Client: My target is the divalent ion tolerance protein from Sphingomonadaceae: MNDIALLFSTFPSRVEAERVAETVLTERLAACVNILAPCHSIYRWQGAIERGDEVPALFKTVPQLAGQLRDRIAALHPYDLPTIEAWPVSAAAAVSDWIAAETG

The starting nanobody, numbered sequentially along its chain, is: QVQLQESGGGLVQAGGSLRLSCVASGRFSDSSYMVWFRQAPGKERKFVAAIKDDETGYAESVKGRFTISRDNAKNTVHLQMNSLKPEDTAVYYCHSVDADEGAIYWGKGTQVTVSS

The predicted pose of the binder on its target:
Amino acid sequence: MNDIALLFSTFPSRVEAERVAETVLTERLAACVNILAPCHSIYRWQGAIERGDEVPALFKTVPQLAGQLRDRIAALHPYDLPTIEAWPVSAAAAVSDWIAAETG
Amino acid sequence: QVQLQESGGGLVQAGGSLRLSCVASGRFSDSSYMVWFRQAPGKERKFVAAIKDDETGYAESVKGRFTISRDNAKNTVHLQMNSLKPEDTAVYYCHSVDADEGAIYWGKGTQVTVSS
Repeated sequence: MNDIALLFSTFPSRVEAERVAETVLTERLAACVNILAPCHSIYRWQGAIERGDEVPALFKTVPQLAGQLRDRIAALHPYDLPTIEAWPVSAAAAVSDWIAAETG
Repeated sequence: QVQLQESGGGLVQAGGSLRLSCVASGRFSDSSYMVWFRQAPGKERKFVAAIKDDETGYAESVKGRFTISRDNAKNTVHLQMNSLKPEDTAVYYCHSVDADEGAIYWGKGTQVTVSS
């Protein structure tokens, strides 16, 4: 088992998620992006509870690129304050090898 | 192979308008996103607007005030900026990433200054 990095962010639409995904894949900052079904978000913002539909995306990269990928997703993101979470995960060696070969 | 050249920047009072243009020369694929970024003093470059085919996207802070468009020849992209605010002051960059070749292109940037 070798570590990879997962990054998670939500987008206002599938089109925006696809734009960001295609960009970071083309830049080789990520090897794979899973764009998920829409979710219903409920959150606090400026003292109120807000609601909206969003499109979640999972980005997969190598651990050493996670910070750079996070910063790039933030720069590309349509929100002023996007949430972008990152965590290390274990993957089979063949998967981590593929991710390493397709990044950097 | 591809060169991007911005124009249309300048000094404008708050509430005013500017129209930026980005001309692409050389081999240009219309299957790539054409993107405007901006960089305010002391800040990182940040997404403003993008266009691919008929689909457009906007940063939350500019939605409803800025409009991105592309001309018939598809070699020029425009950013119409209305209701400008001092926080829109930045160098505006035209940007593209060629999905087929993986090549990254940036223009030189054009300064927009919005006085209060």

Consultant: Every structure and binding outcome here is a computational prediction rather than a measurement.

Client: What happens with K to E at position 52 and D to L at position 98 of the binder?

Consultant: K52 in CDR2 forms a salt bridge with target E22, while D98 in CDR3 grazes target T26. Predicted affinity falls sharply, and no reliable pose emerges. Setting one acid against another probably hurts, though either mutation could contribute.

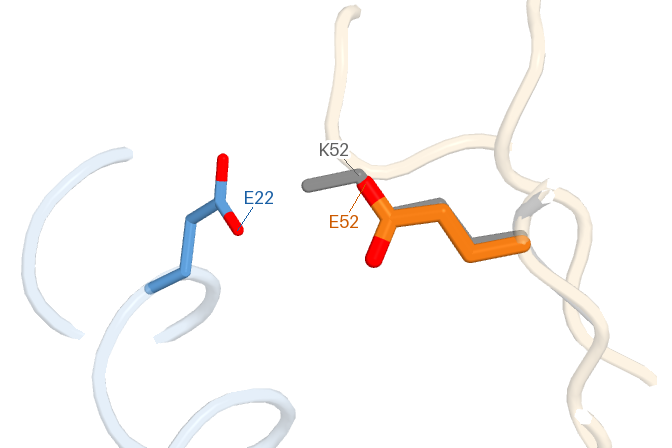
K to E at position 52 on the parent's pose near target E22, with old side chains gray, new ones orange and target residues blue. Here and below, any dashes link polar atoms that lie close in one sampled model; a bond that most other predictions lack is treated as absent in the text.

Client: And V to Y at position 97, with D to L at position 98?

Consultant: V97 in CDR3 rests against target T26, which D98 just brushes. This candidate is predicted to bind more weakly. Y97 hydrogen-bonds to target E22 and touches T23 and T26, while L98 makes no lasting contact. Binder K46 loses its hydrogen bonds to the target backbone at H77 and Y79, so the bulky ring may shift the binder.

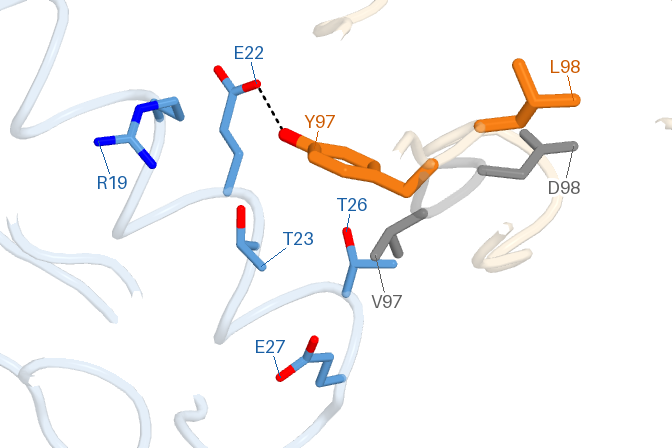
V to Y at position 97 and D to L at position 98, with target E22, T23 and T26.

Client: What about Y to G at position 33 and Y to R at position 58?

Consultant: Y33 in CDR1 lies against target R19, and Y58 in CDR2 makes a backbone-mediated hydrogen bond with target E16. Predicted affinity falls steeply, leaving no credible pose. Glycine has nothing to lay against R19, a plausible cause, although R58 may share responsibility.

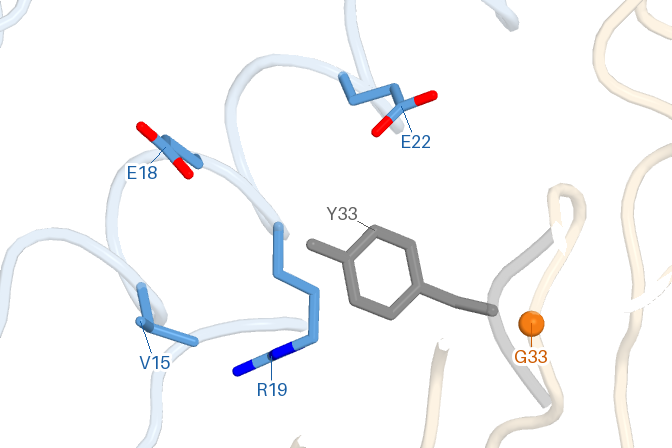
Y to G at position 33 on the parent's pose, near target V15 and R19.

Client: How does K to R at position 52 fare?

Consultant: The lysine pairs with target E22. Predicted affinity rises, and this becomes the parent sequence. R52 keeps the salt bridge, and binder V97 gains contact with target E27. Arginine's broad, charged tip probably meets the carboxylate more readily.

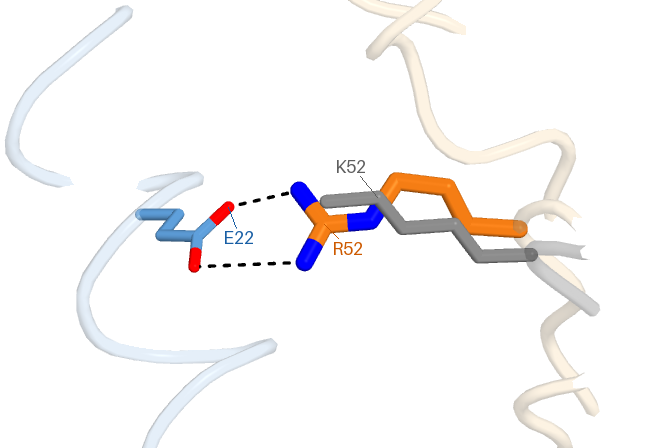
K to R at position 52, with target E22.

Client: G to D at position 102?

Consultant: G102 in CDR3 has no stable contact with the target. The candidate is predicted to bind more weakly. D102 only skims target T26. Binder Y33 and V97 gain contacts, but V97 leaves target E27 and binder F37 leaves target A75. The loop may need glycine's flexibility, or tolerate added negative charge poorly.

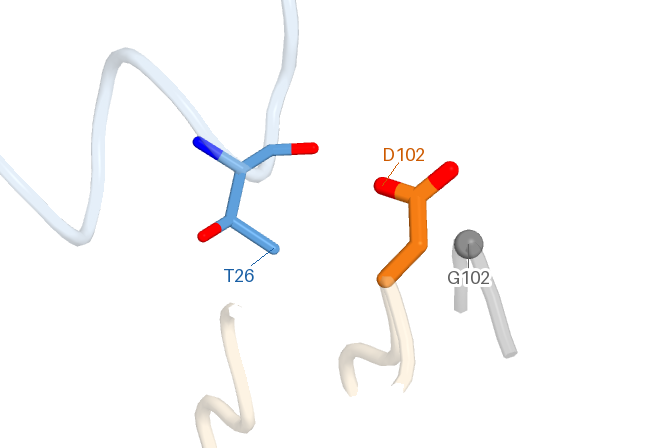
G to D at position 102 near target T26, with the parent laid onto the new pose.

Client: Y to M at position 33?

Consultant: The tyrosine ring sits on target R19. Predicted affinity falls. M33 still reaches R19, and binder V97 picks up target T23, but binder F37 and V97 lose target A75 and E27, respectively. A flat ring probably supports the arginine better than a flexible chain does.

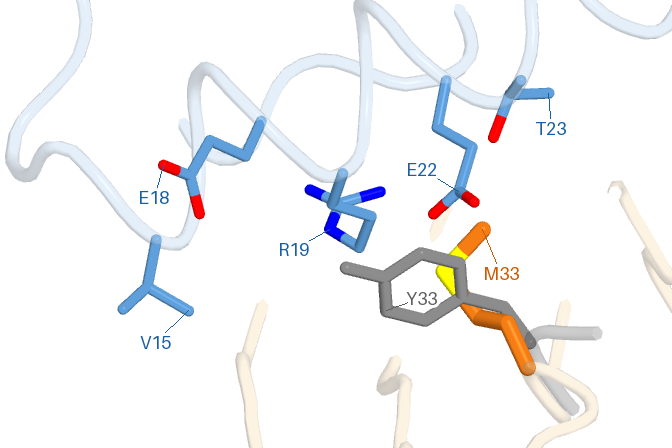
Y to M at position 33, with target V15, R19 and E22.

Client: Y to A at position 33, together with V to L at position 97?

Consultant: Y33 covers target R19, and V97 touches target T26 and E27. The pair is predicted to bind far more weakly, without a dependable pose. Losing the ring is again a likely cause, but the larger leucine may matter too.

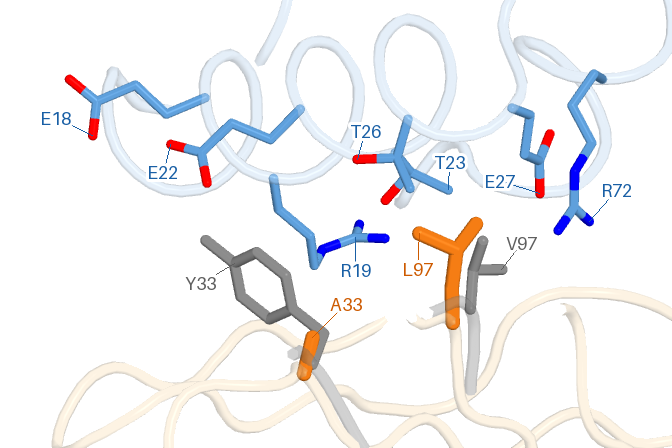
Y to A at position 33 and V to L at position 97 on the parent's pose, near target R19, T26 and E27.

Client: G to A at position 57?

Consultant: G57 in CDR2 makes glancing contact with target E16. Predicted affinity falls a long way, even though A57 now presses against target R19. There may be no room for even a methyl group, or the backbone may need a shape that glycine adopts most easily.

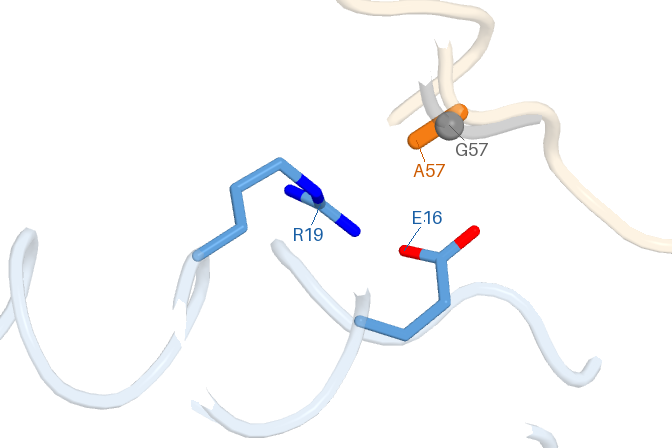
G to A at position 57, with target E16 and R19.

Client: V to H at position 97 and A to T at position 99?

Consultant: V97 meets target T26 and E27, and A99 in CDR3 grazes T26. Predicted affinity falls here. H97 touches target T23 and T26, T99 has no steady partner, and binder F37 loses target A75. Histidine may fit less neatly than valine, though the two mutations cannot be separated.

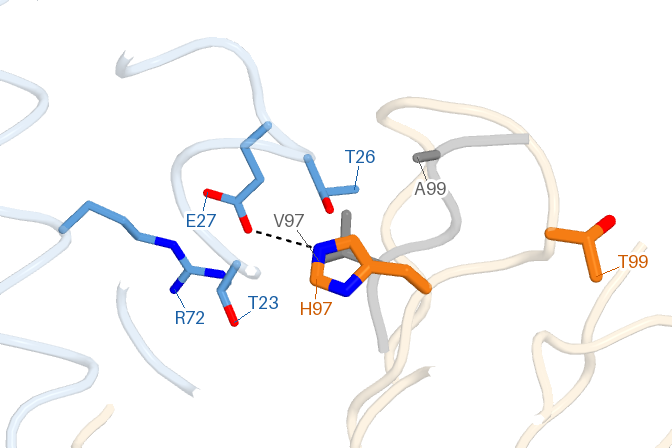
V to H at position 97 and A to T at position 99, with target T23, T26 and E27.

Client: T to V at position 56 and Y to N at position 58?

Consultant: T56 in CDR2 makes no lasting contact, while Y58 has its backbone hydrogen bond with target E16. Predicted affinity is essentially unchanged, so the parent sequence stays. V56 brushes target V15, and N58 keeps the hydrogen bond, suggesting that it does not depend on the ring.

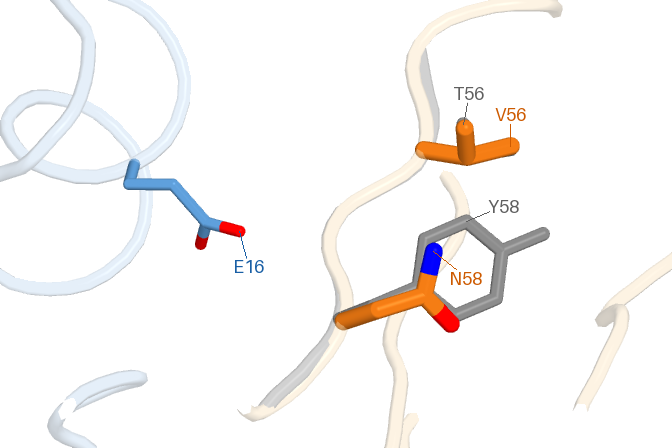
T to V at position 56 and Y to N at position 58, with target E16.

Client: Y to F at position 33 and D to N at position 53?

Consultant: Y33 rests on target R19, and D53 in CDR2 has no regular partner. This candidate is predicted to bind more tightly and becomes the parent sequence. F33 contacts target V15 as well as R19, while N53 stays uninvolved.

Binder R52 adds a salt bridge to target E18, binder S61 a backbone hydrogen bond with target D80, and binder V97 a contact with target T23. Binder F37, K46 and H95 each lose an interaction. Both a more hydrophobic ring and one less negative charge could help.

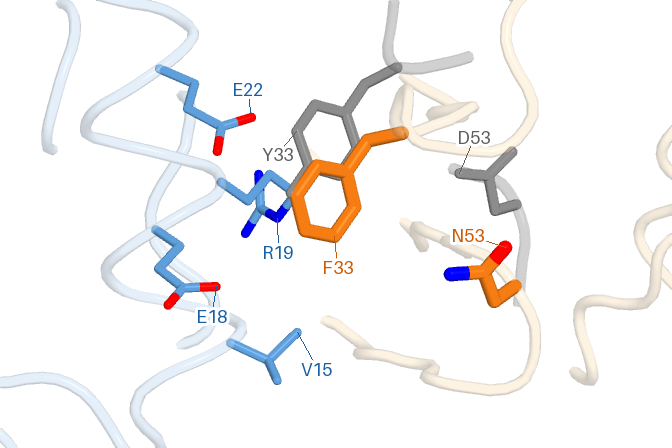
Y to F at position 33 and D to N at position 53, with target V15, E18, R19 and E22.

Client: G to K at position 57?

Consultant: The glycine lies just within reach of target E16. Predicted affinity falls drastically, and no convincing pose is found. Lysine could in principle pair with E16, but crowding or backbone strain probably outweighs that.

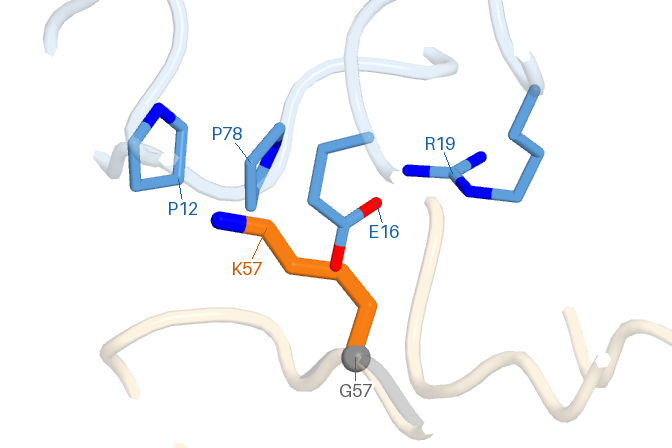
G to K at position 57 on the parent's pose, near target E16, R19 and P78.

Client: G to N at position 57 with V to I at position 97?

Consultant: G57 skims target E16, and V97 sits against target T23 and T26. The candidate is predicted to bind more weakly. N57 leans on E16, I97 trades T26 for target E22, and binder S61 loses its bond with target D80. Added bulk at either position may be responsible.

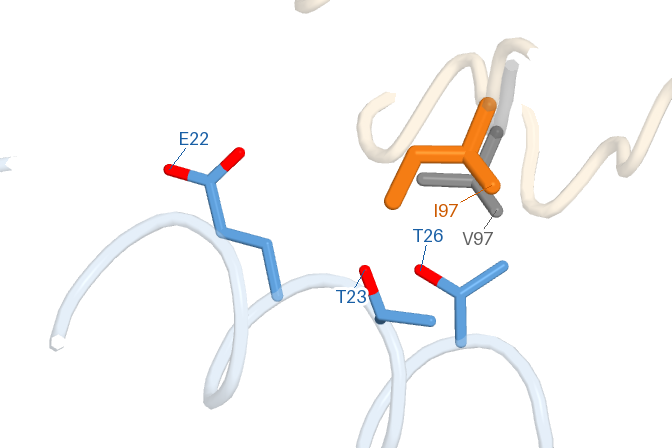
V to I at position 97, with target E22, T23 and T26.

Client: E to D at position 55?

Consultant: E55 in CDR2 lies against target V15. Predicted affinity holds about level, and the parent sequence is kept. D55 makes the same contact, so the exact length of this acid seems unimportant.

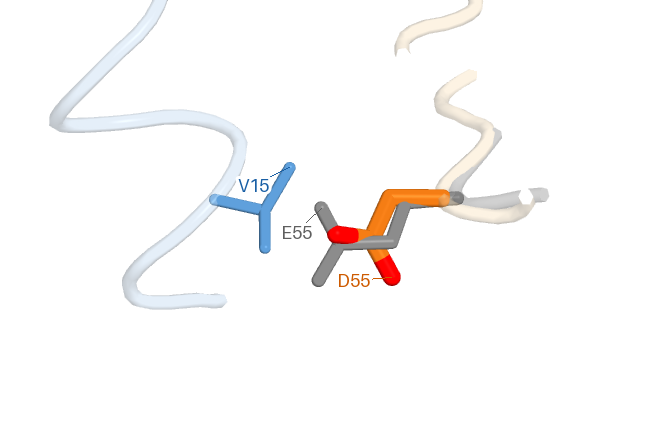
E to D at position 55, with target V15.

Client: A to E at position 59 and I to T at position 104?

Consultant: A59 in CDR2 lightly touches target P78, and I104 in CDR3 rests on target T26 and E27. Predicted affinity falls heavily. E59 contacts P78 but brings negative charge near target D80, while T104 retains only T26. Binder S61 and V97 also lose contacts, although F33 gains one. Repulsion and reduced hydrophobic packing are both plausible causes.

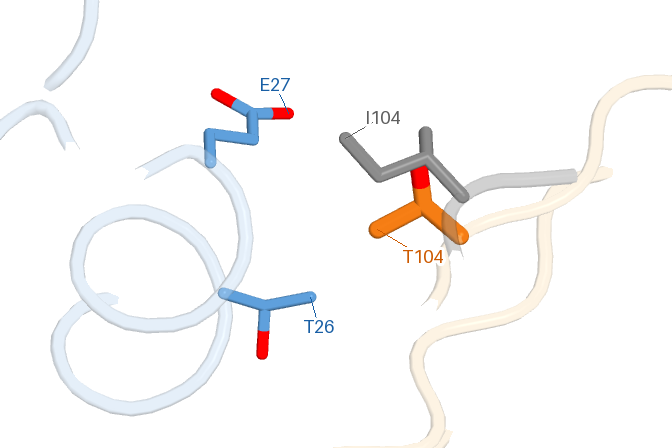
I to T at position 104, with target T26 and E27.

Client: V to R at position 97?

Consultant: The valine nestles against target T23 and T26. This candidate is predicted to bind much more weakly, despite R97 forming a salt bridge with target E22 and a hydrogen bond with T26. Those contacts do not explain the loss; perhaps a long, charged chain is costly to bury here.

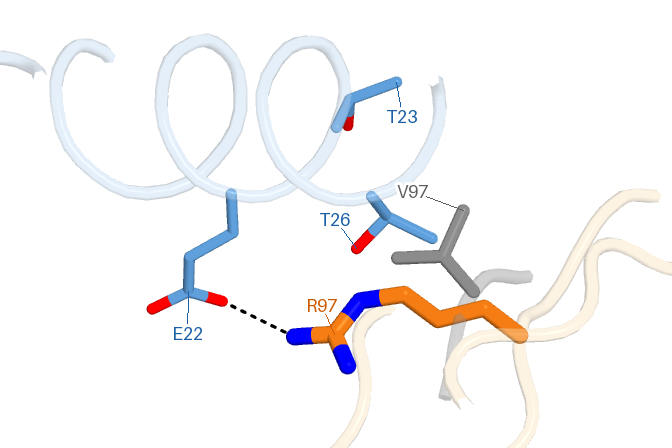
V to R at position 97, with target E22, T23 and T26.

Client: E to L at position 55 and V to S at position 97?

Consultant: E55 touches target V15, and V97 touches target T23 and T26. Predicted affinity falls sharply, with no trustworthy pose. Serine may be too small and polar to replace valine, but removing the acid at 55 could also matter.

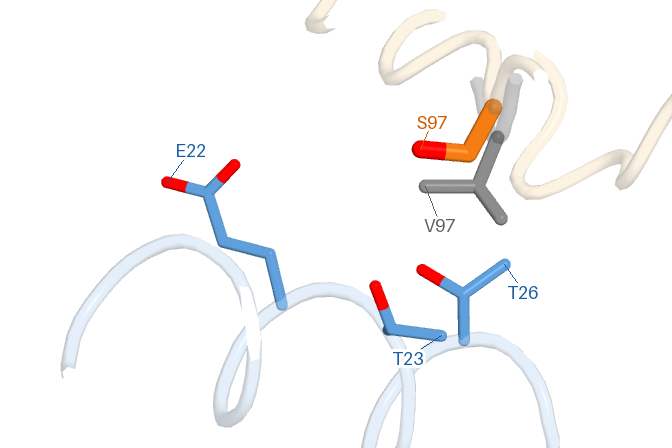
V to S at position 97 on the parent's pose, near target E22, T23 and T26.

Client: S to A at position 32 and E to L at position 101?

Consultant: Neither S32 in CDR1 nor E101 in CDR3 steadily contacts the target. Predicted affinity rises, making this the parent sequence. The new residues make no steady contact either. Binder F33 gains target E18 and binder A99 gains target E22, while binder S61 and V97 lose target D80 and T26, respectively. The benefit is probably indirect, through loop shape or less negative charge near an acidic helix.

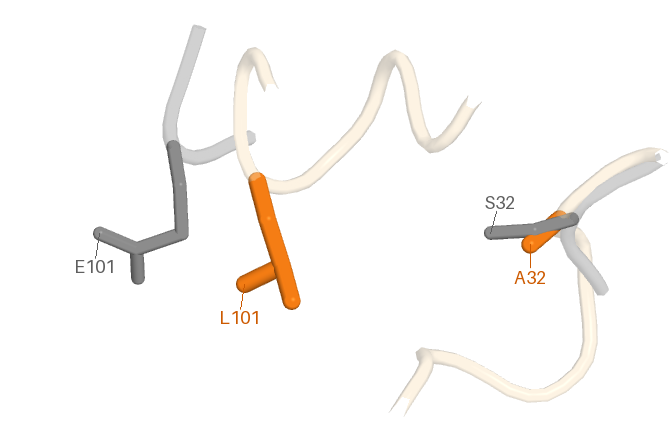
S to A at position 32 and E to L at position 101, with no target residue close enough to draw.

Client: D to S at position 30 and I to Q at position 104?

Consultant: D30 in CDR1 has no stable target contact, whereas I104 lies on target T26 and E27. The pair is predicted to bind far more weakly and yields no reliable pose. I suspect the lost hydrophobic contact, though neither mutation appears alone.

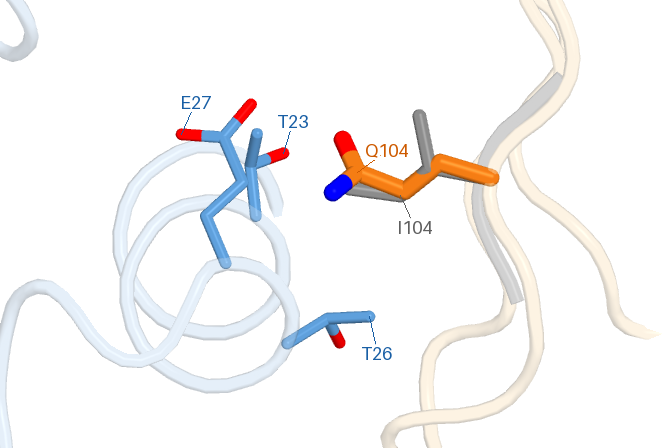
I to Q at position 104 on the parent's pose, near target T23, T26 and E27.

Client: Which design comes out best overall?

Consultant: The one carrying A32, F33, R52, N53 and L101. It has a confidently modelled interface and is predicted to bind far more tightly than the starting nanobody.

Its sequence is: QVQLQESGGGLVQAGGSLRLSCVASGRFSDSAFMVWFRQAPGKERKFVAAIRNDETGYAESVKGRFTISRDNAKNTVHLQMNSLKPEDTAVYYCHSVDADLGAIYWGKGTQVTVSS

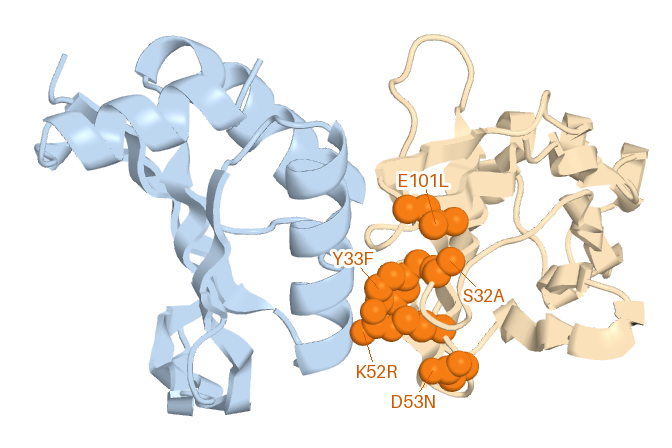
The final complex, with the target pale blue, the binder pale orange and side chains that differ from the start as orange spheres.

Client: So what does this target want from a binder?

Consultant: Along the target helix, the predictions favor an aromatic ring at binder position 33 against V15, E18 and R19, and arginine at 52 pairing with E18 and E22. They also favor compact valine at 97 against target T23, isoleucine at 104 against target T26 and E27, and glycine at 57. Either acid serves at 55.

Binder framework residues F37, F47 and E60 hold the target stretch from A75 to D80 through packing and backbone hydrogen bonds, although no candidate varies them.

The predictions argue against any side chain at 57, losing the ring at 33, and bulky or charged replacements at 97. Polar residues at 104 and new acids near target E22 or D80 also look unfavorable, though that evidence comes from paired mutations. Extra contacts alone do not ensure higher predicted affinity.